Mutating a nanobody against the molybdopterin synthase sulfur carrier subunit

The target is the molybdopterin synthase sulfur carrier subunit from Planctomycetaceae, or possibly one domain of it: MNNTSTITIRLFATLREIVGQDQLTFLWHDGLTIAELKQTLLQTYPELEPQFKAIMMARNCSYCKEAQVLQPDDEIAFIPPVSGG

Our starting nanobody, numbered sequentially along its chain, is: DVQLVESGGGLVNPGGSLRLSCAASGRNAPYFIMGWFRQAPGKEREFVVAIVIKRGTDDAVSLEGRFTISRDNAKNTVYLQINSLRPEDTAVYYCASSPLLIDLPPSDPRRYVYWGQGTLVTVSS

Computed backbone of the complex, before any changes:
């Protein structure tokens, strides 16, 4: 069956440059958390690790934590920290 | 946790054929890509074949025509058919998958998140 629910991941600034895309699609499964999204992205793009140490996360425009459990069609933003200076 | 399990490896004669299977166990593990890699002793992991699934279409990418990939959606199983086996095909074969749709080539191991433990294929002389 190919009708699988998805999560949209939005990438900004340095994250977008590293990945080469501003939006990614992740297949949803029951129990999926933002922590799993982060781990998956880090496995694929290890260059993201410095950015993820202080990353802010938002679910449908509301800040959230890694333990947040996701629902189909959620939009998750990874928001890198403001650079000093 | 997702666990990929390969099966079907073994000893085969040159010129023969072999069919490997890959299935996820444990929780539901949907994927946009499923691929096969191999690693011979002392060598780096090498891409063999992958199937890319996007909105109900299946696109296969292969190292060469002797390798064919197919899937059985009812069993959530992916198969690697290896024809015209040669001694240089001797290797541990790994299946791999990812739930992430991204613009990396299927041959890039970084595209894959979940990996199996491998199944040994030995082609005798």

Every effect on binding we discuss, like every structure, comes from a computer prediction and not from an experiment.

1. We begin with L104R in the binder's CDR3, where leucine only grazes target T44 and Y45. Applied to this binder, L104R is predicted to benefit binding, and it enters the baseline, our running best. Arginine rests against both residues and hydrogen-bonds to the T44 backbone, although binder R110 loses its salt bridge to target E47. A long hydrogen-bond donor probably suits this polar spot.

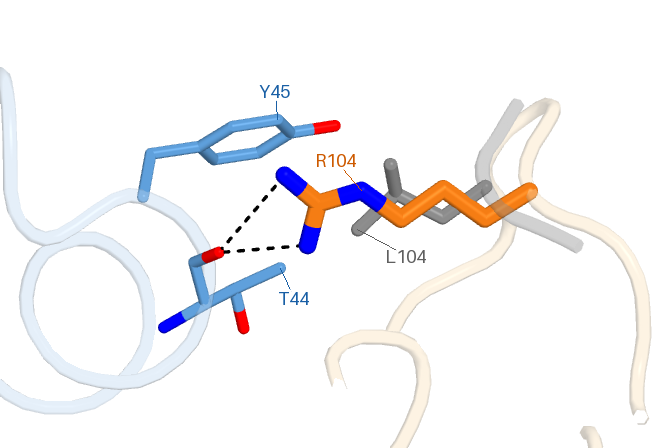
L104R beside target T44 and Y45, with the old side chain gray, the new one orange and target residues blue. The close-ups each come from a single predicted structure, whose polar contacts are dashed; the text counts only contacts that most of the models share.

2. P99I changes a CDR3 proline that lies against target F26 and shares a backbone hydrogen bond with target L27. The mutation seems to hurt predicted binding badly, so proline stays. The binder cannot be placed reliably, and we can only guess that branched isoleucine disturbs the backbone pairing.

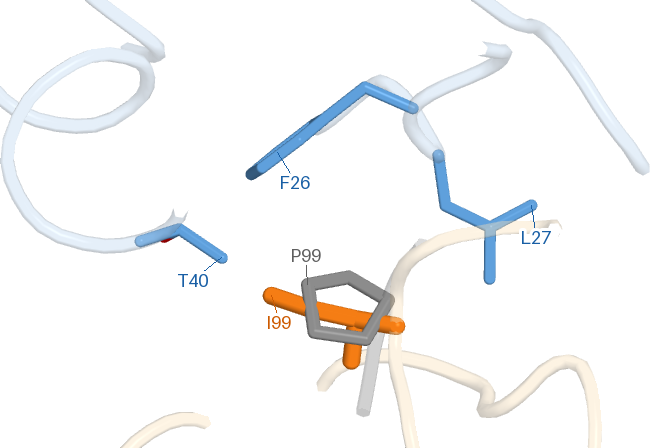
P99I with target F26, L27 and T40.

3. Y31W+P99M changes that proline along with a CDR1 tyrosine that brushes target L27. With both installed, we expect a far inferior binder and keep neither. W31 remains peripheral, while methionine retains the backbone bond and contacts target F26 and L27. However, binder L100 loses target L41, and binder V113 loses target T40. CDR3 may have shifted, though we cannot separate the two mutations.

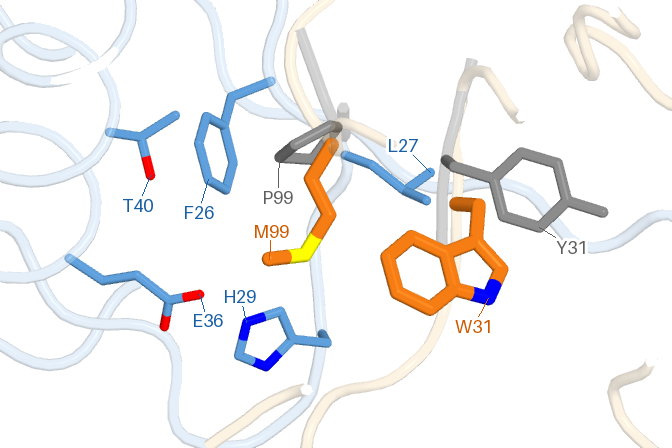
Y31W+P99M near target F26, L27 and T40.

4. P99G removes the ring that meets target F26. The model returns severely impaired binding, and the baseline holds. Glycine keeps the backbone bond but loses F26. Despite new CDR1 contacts, binder L100 leaves target L41, and binder D103 loses its backbone bond to target Q21. Proline likely supplies both packing and the loop's shape.

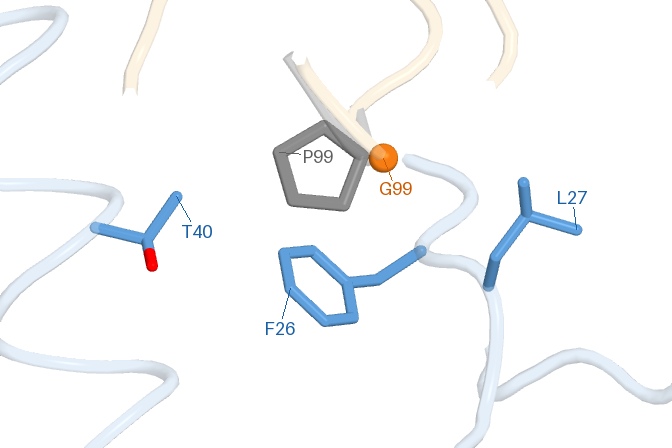
P99G beside target F26, L27 and T40.

5. In P30N+R111Q, the CDR1 proline leans on target L27 and H29, while the CDR3 arginine has no lasting target contact. The pair is predicted to be highly detrimental and is dropped. N30 only skims L27, Q111 stays unengaged, and binder R27 loses its hydrogen bond to H29 as other contacts shift. Lost CDR1 packing may contribute, but neither mutation is tested alone.

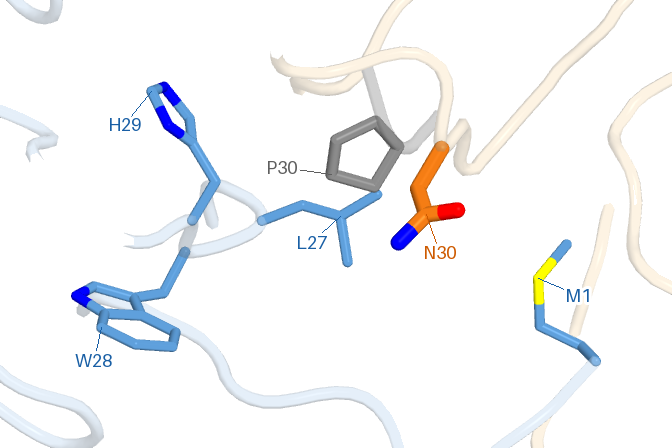
P30N among target L27, W28 and H29.

6. Y31P replaces the tyrosine that lightly touches target L27. In the prediction it seems to hurt binding, so we leave it out. Proline touches L27 just as lightly, and the contacts offer no explanation.

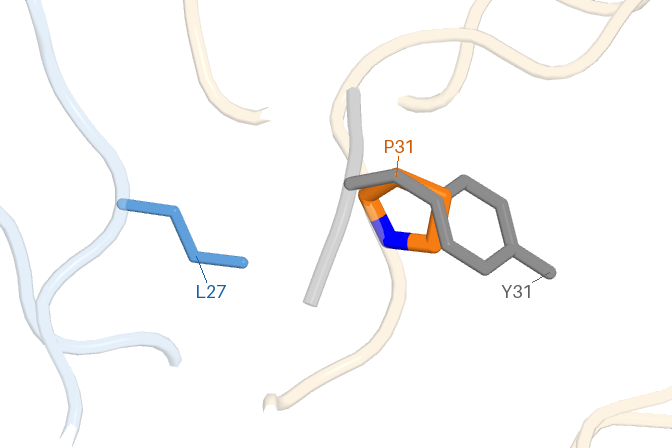
Y31P next to target L27.

7. V113Y enlarges a CDR3 valine that sits against T40 in a target helix. With it installed, the binder is expected to prove inferior, and valine stays. Tyrosine adds hydrogen bonds to target Q39 and Q43, but binder L100 loses target L41. The extra bulk may displace more valuable packing.

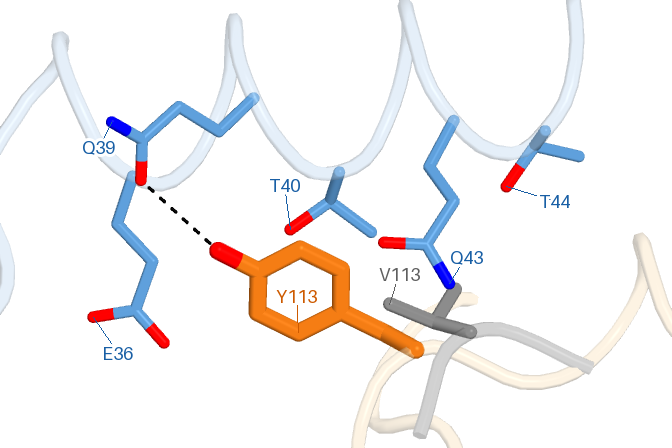
V113Y with target Q39, T40 and Q43.

8. L100T+R104A alters two CDR3 residues: leucine nestles among target L24, F26, T40, L41 and T44, and arginine engages target T44 and Y45. The model gives greatly impaired binding, and we discard the pair. No dependable binding arrangement emerges. Removing hydrophobic bulk and a hydrogen-bond donor together is a plausible cause.

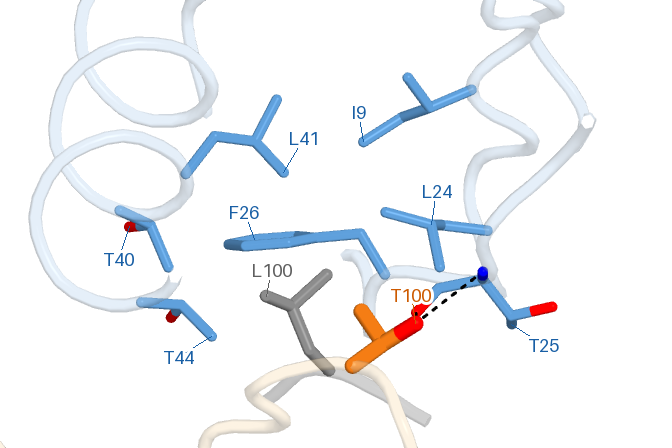
L100T among target L24, F26, T40, L41 and T44.

9. I102D replaces a CDR3 isoleucine that makes only glancing contact with target Q21, L24, T44 and Y45. It is predicted to be beneficial and joins the baseline. Aspartate hydrogen-bonds to Y45, while binder D103 gains a bond to Q21 and binder R104 gains bonds to T44 and Y45. This polar network apparently outweighs the loss of binder R27's bonds to target H29 and E36, and of binder L100's contact with target T40.

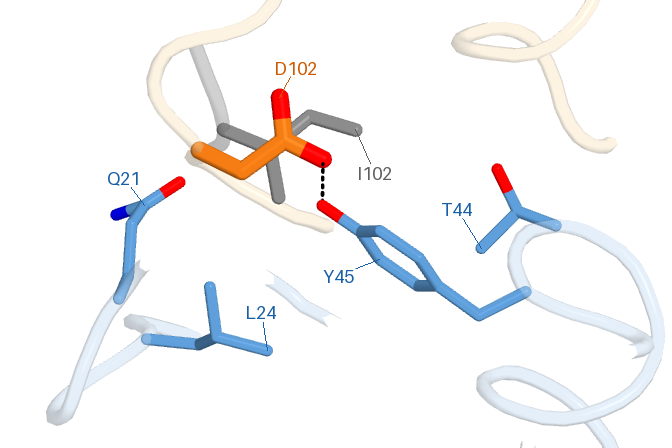
I102D with target Q21, L24, T44 and Y45.

10. N28H changes a CDR1 asparagine that hydrogen-bonds to target H29 and E36. As modelled, it seems binding-neutral, so the baseline stands. Histidine makes no persistent target contact, suggesting that those bonds add little overall.

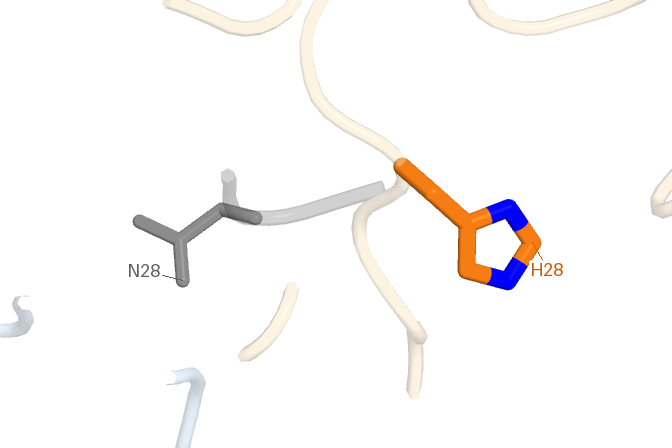
N28H, with the old binder overlaid on the new pose and no target residue close enough to draw.

11. R27K swaps a CDR1 arginine that lies against target H29 and bonds to the backbone of target D30. With lysine installed, we expect an equivalent binder and retain arginine. Lysine only brushes both residues, so a flexible, positive side chain may be enough here.

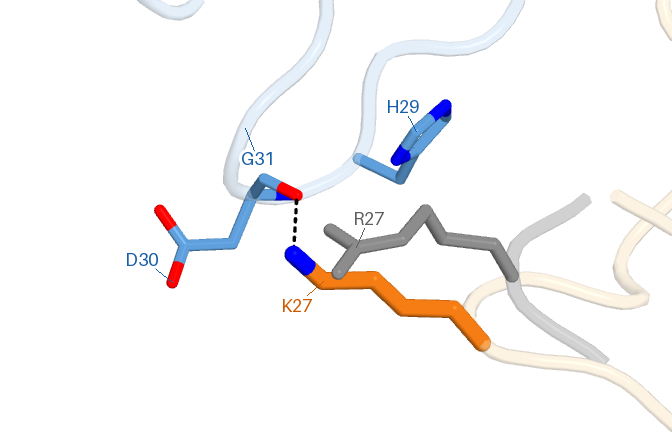
R27K near target H29 and D30.

12. L100F enlarges the leucine now seated against target L24, F26 and L41. The model reports impaired binding, and leucine remains. Phenylalanine reaches target I9, T40 and T44 but leaves L24, and binder D103 loses a hydrogen bond to target Q21. The broader packing may not repay those losses in this baseline.

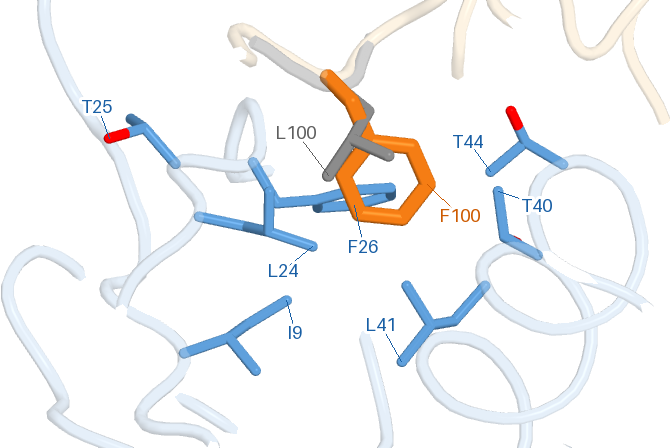
L100F among target I9, L24, F26 and L41.

13. R27Y replaces the arginine contacting target H29 and D30. It is predicted to be detrimental and is not kept. Tyrosine still meets H29 but lacks the D30 bond. Since lysine also lacks that bond without penalty, lost charge or flexibility is the likelier reason.

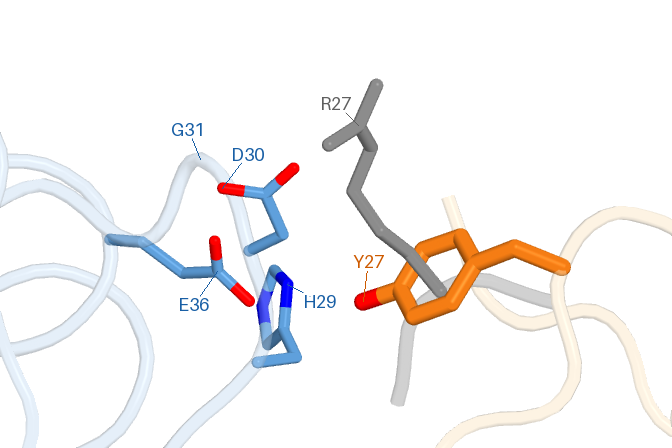
R27Y beside target H29, D30 and E36.

14. P30G+Y31W changes two CDR1 residues that now only skim target L27. The pair seems to help computed binding, and both enter the baseline. The new residues still hardly reach L27, but binder F32 gains contact with target T6, and binder V113 with target Q43. The benefit may come indirectly from how the loops settle, and we cannot credit either mutation alone.

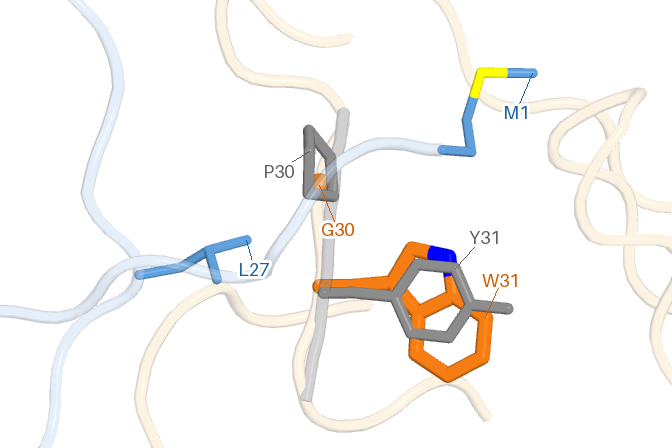
P30G+Y31W with target M1 and L27.

15. D103N+R104L changes the CDR3 aspartate bonded to target Q21 and the arginine bonded to target T44 and Y45. With both installed, the design is predicted to be inferior, so the baseline holds. N103 keeps its packing and backbone bond but loses the side-chain bond, and L104 merely rests on Y45. A thinner polar network is the likely cost.

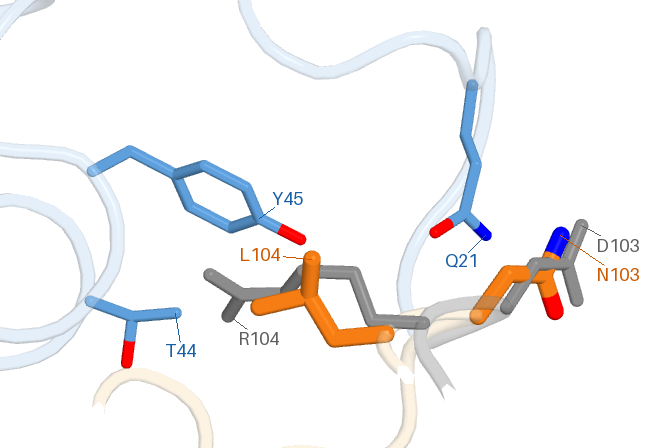
D103N+R104L beside target Q21, T44 and Y45.

16. R104L alone replaces that arginine at target T44 and Y45. The model output is impaired binding, and arginine stays. Leucine touches Y45 without hydrogen bonds, and losses elsewhere include binder L100's contact with target F26. The penalty appears without D103N, supporting a role for arginine's polar tip.

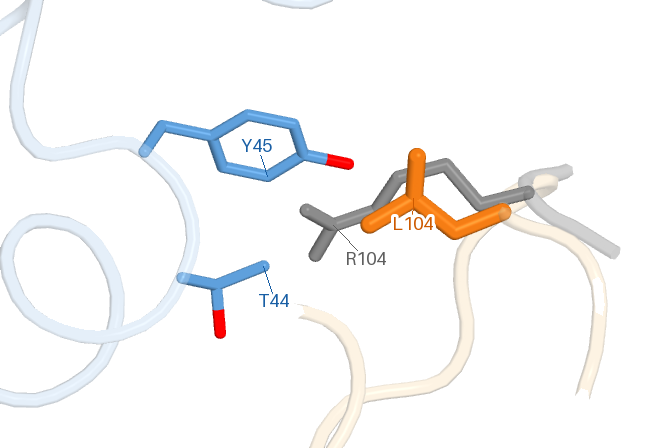
R104L with target T44 and Y45.

17. L100F returns on the baseline carrying G30 and W31, where leucine still contacts target L24, F26 and L41. Here it is predicted to be neutral, and we keep leucine. Phenylalanine again trades L24 for target I9, T40 and T44, and binder D103 again loses a bond to target Q21. Binder F32 also leaves F26. The contacts do not explain why this baseline is more tolerant.

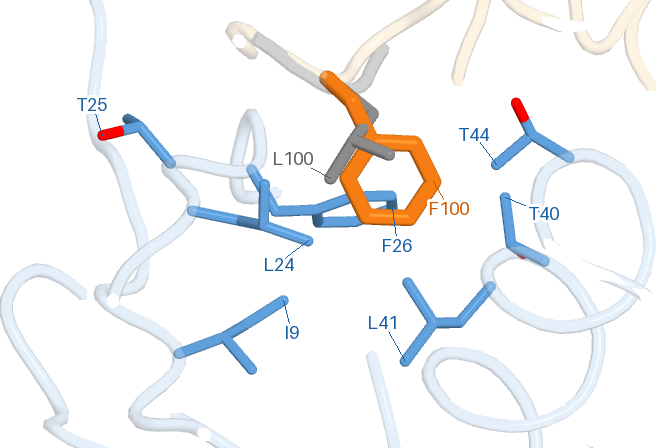
L100F with target I9, L24, F26, T40 and T44.

The best design carries P30G+Y31W+I102D+L104R and is predicted to bind far better than the start, with a confidently modelled interface: DVQLVESGGGLVNPGGSLRLSCAASGRNAGWFIMGWFRQAPGKEREFVVAIVIKRGTDDAVSLEGRFTISRDNAKNTVYLQINSLRPEDTAVYYCASSPLLDDRPPSDPRRYVYWGQGTLVTVSS

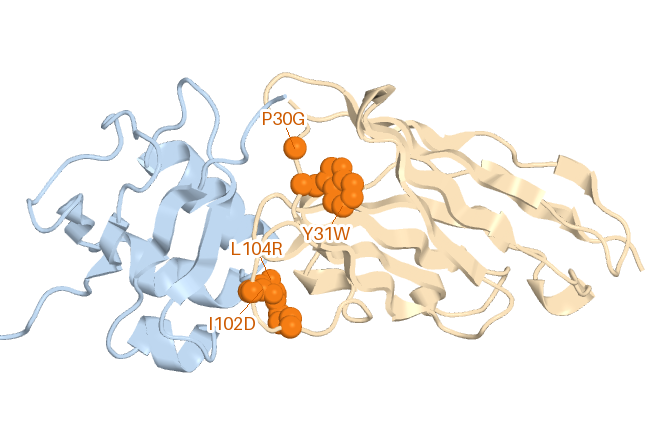
The final complex, with the target pale blue, the binder pale orange and mutated side chains as orange spheres.

So what does this target want? The predictions favor a CDR3 whose backbone, at P99 and L101, pairs with the target strand at L27 and T25. Around that pairing they favor hydrophobic packing: binder L100 between strand and helix, F32 on the strand and a compact V113 on the helix. Beside it they favor polar side chains, with binder D102, D103 and R104 hydrogen-bonding to target Q21, T44 and Y45. In CDR1, they prefer arginine or lysine at 27, and G30 together with W31.

In the binder, the predictions argue against replacing P99, against tyrosine at 27 or 113, and against proline at 31 or leucine at 104. They also strongly disfavor P30N+R111Q and L100T+R104A. Phenylalanine at 100 is neutral at best, so touching more of the target need not improve predicted binding.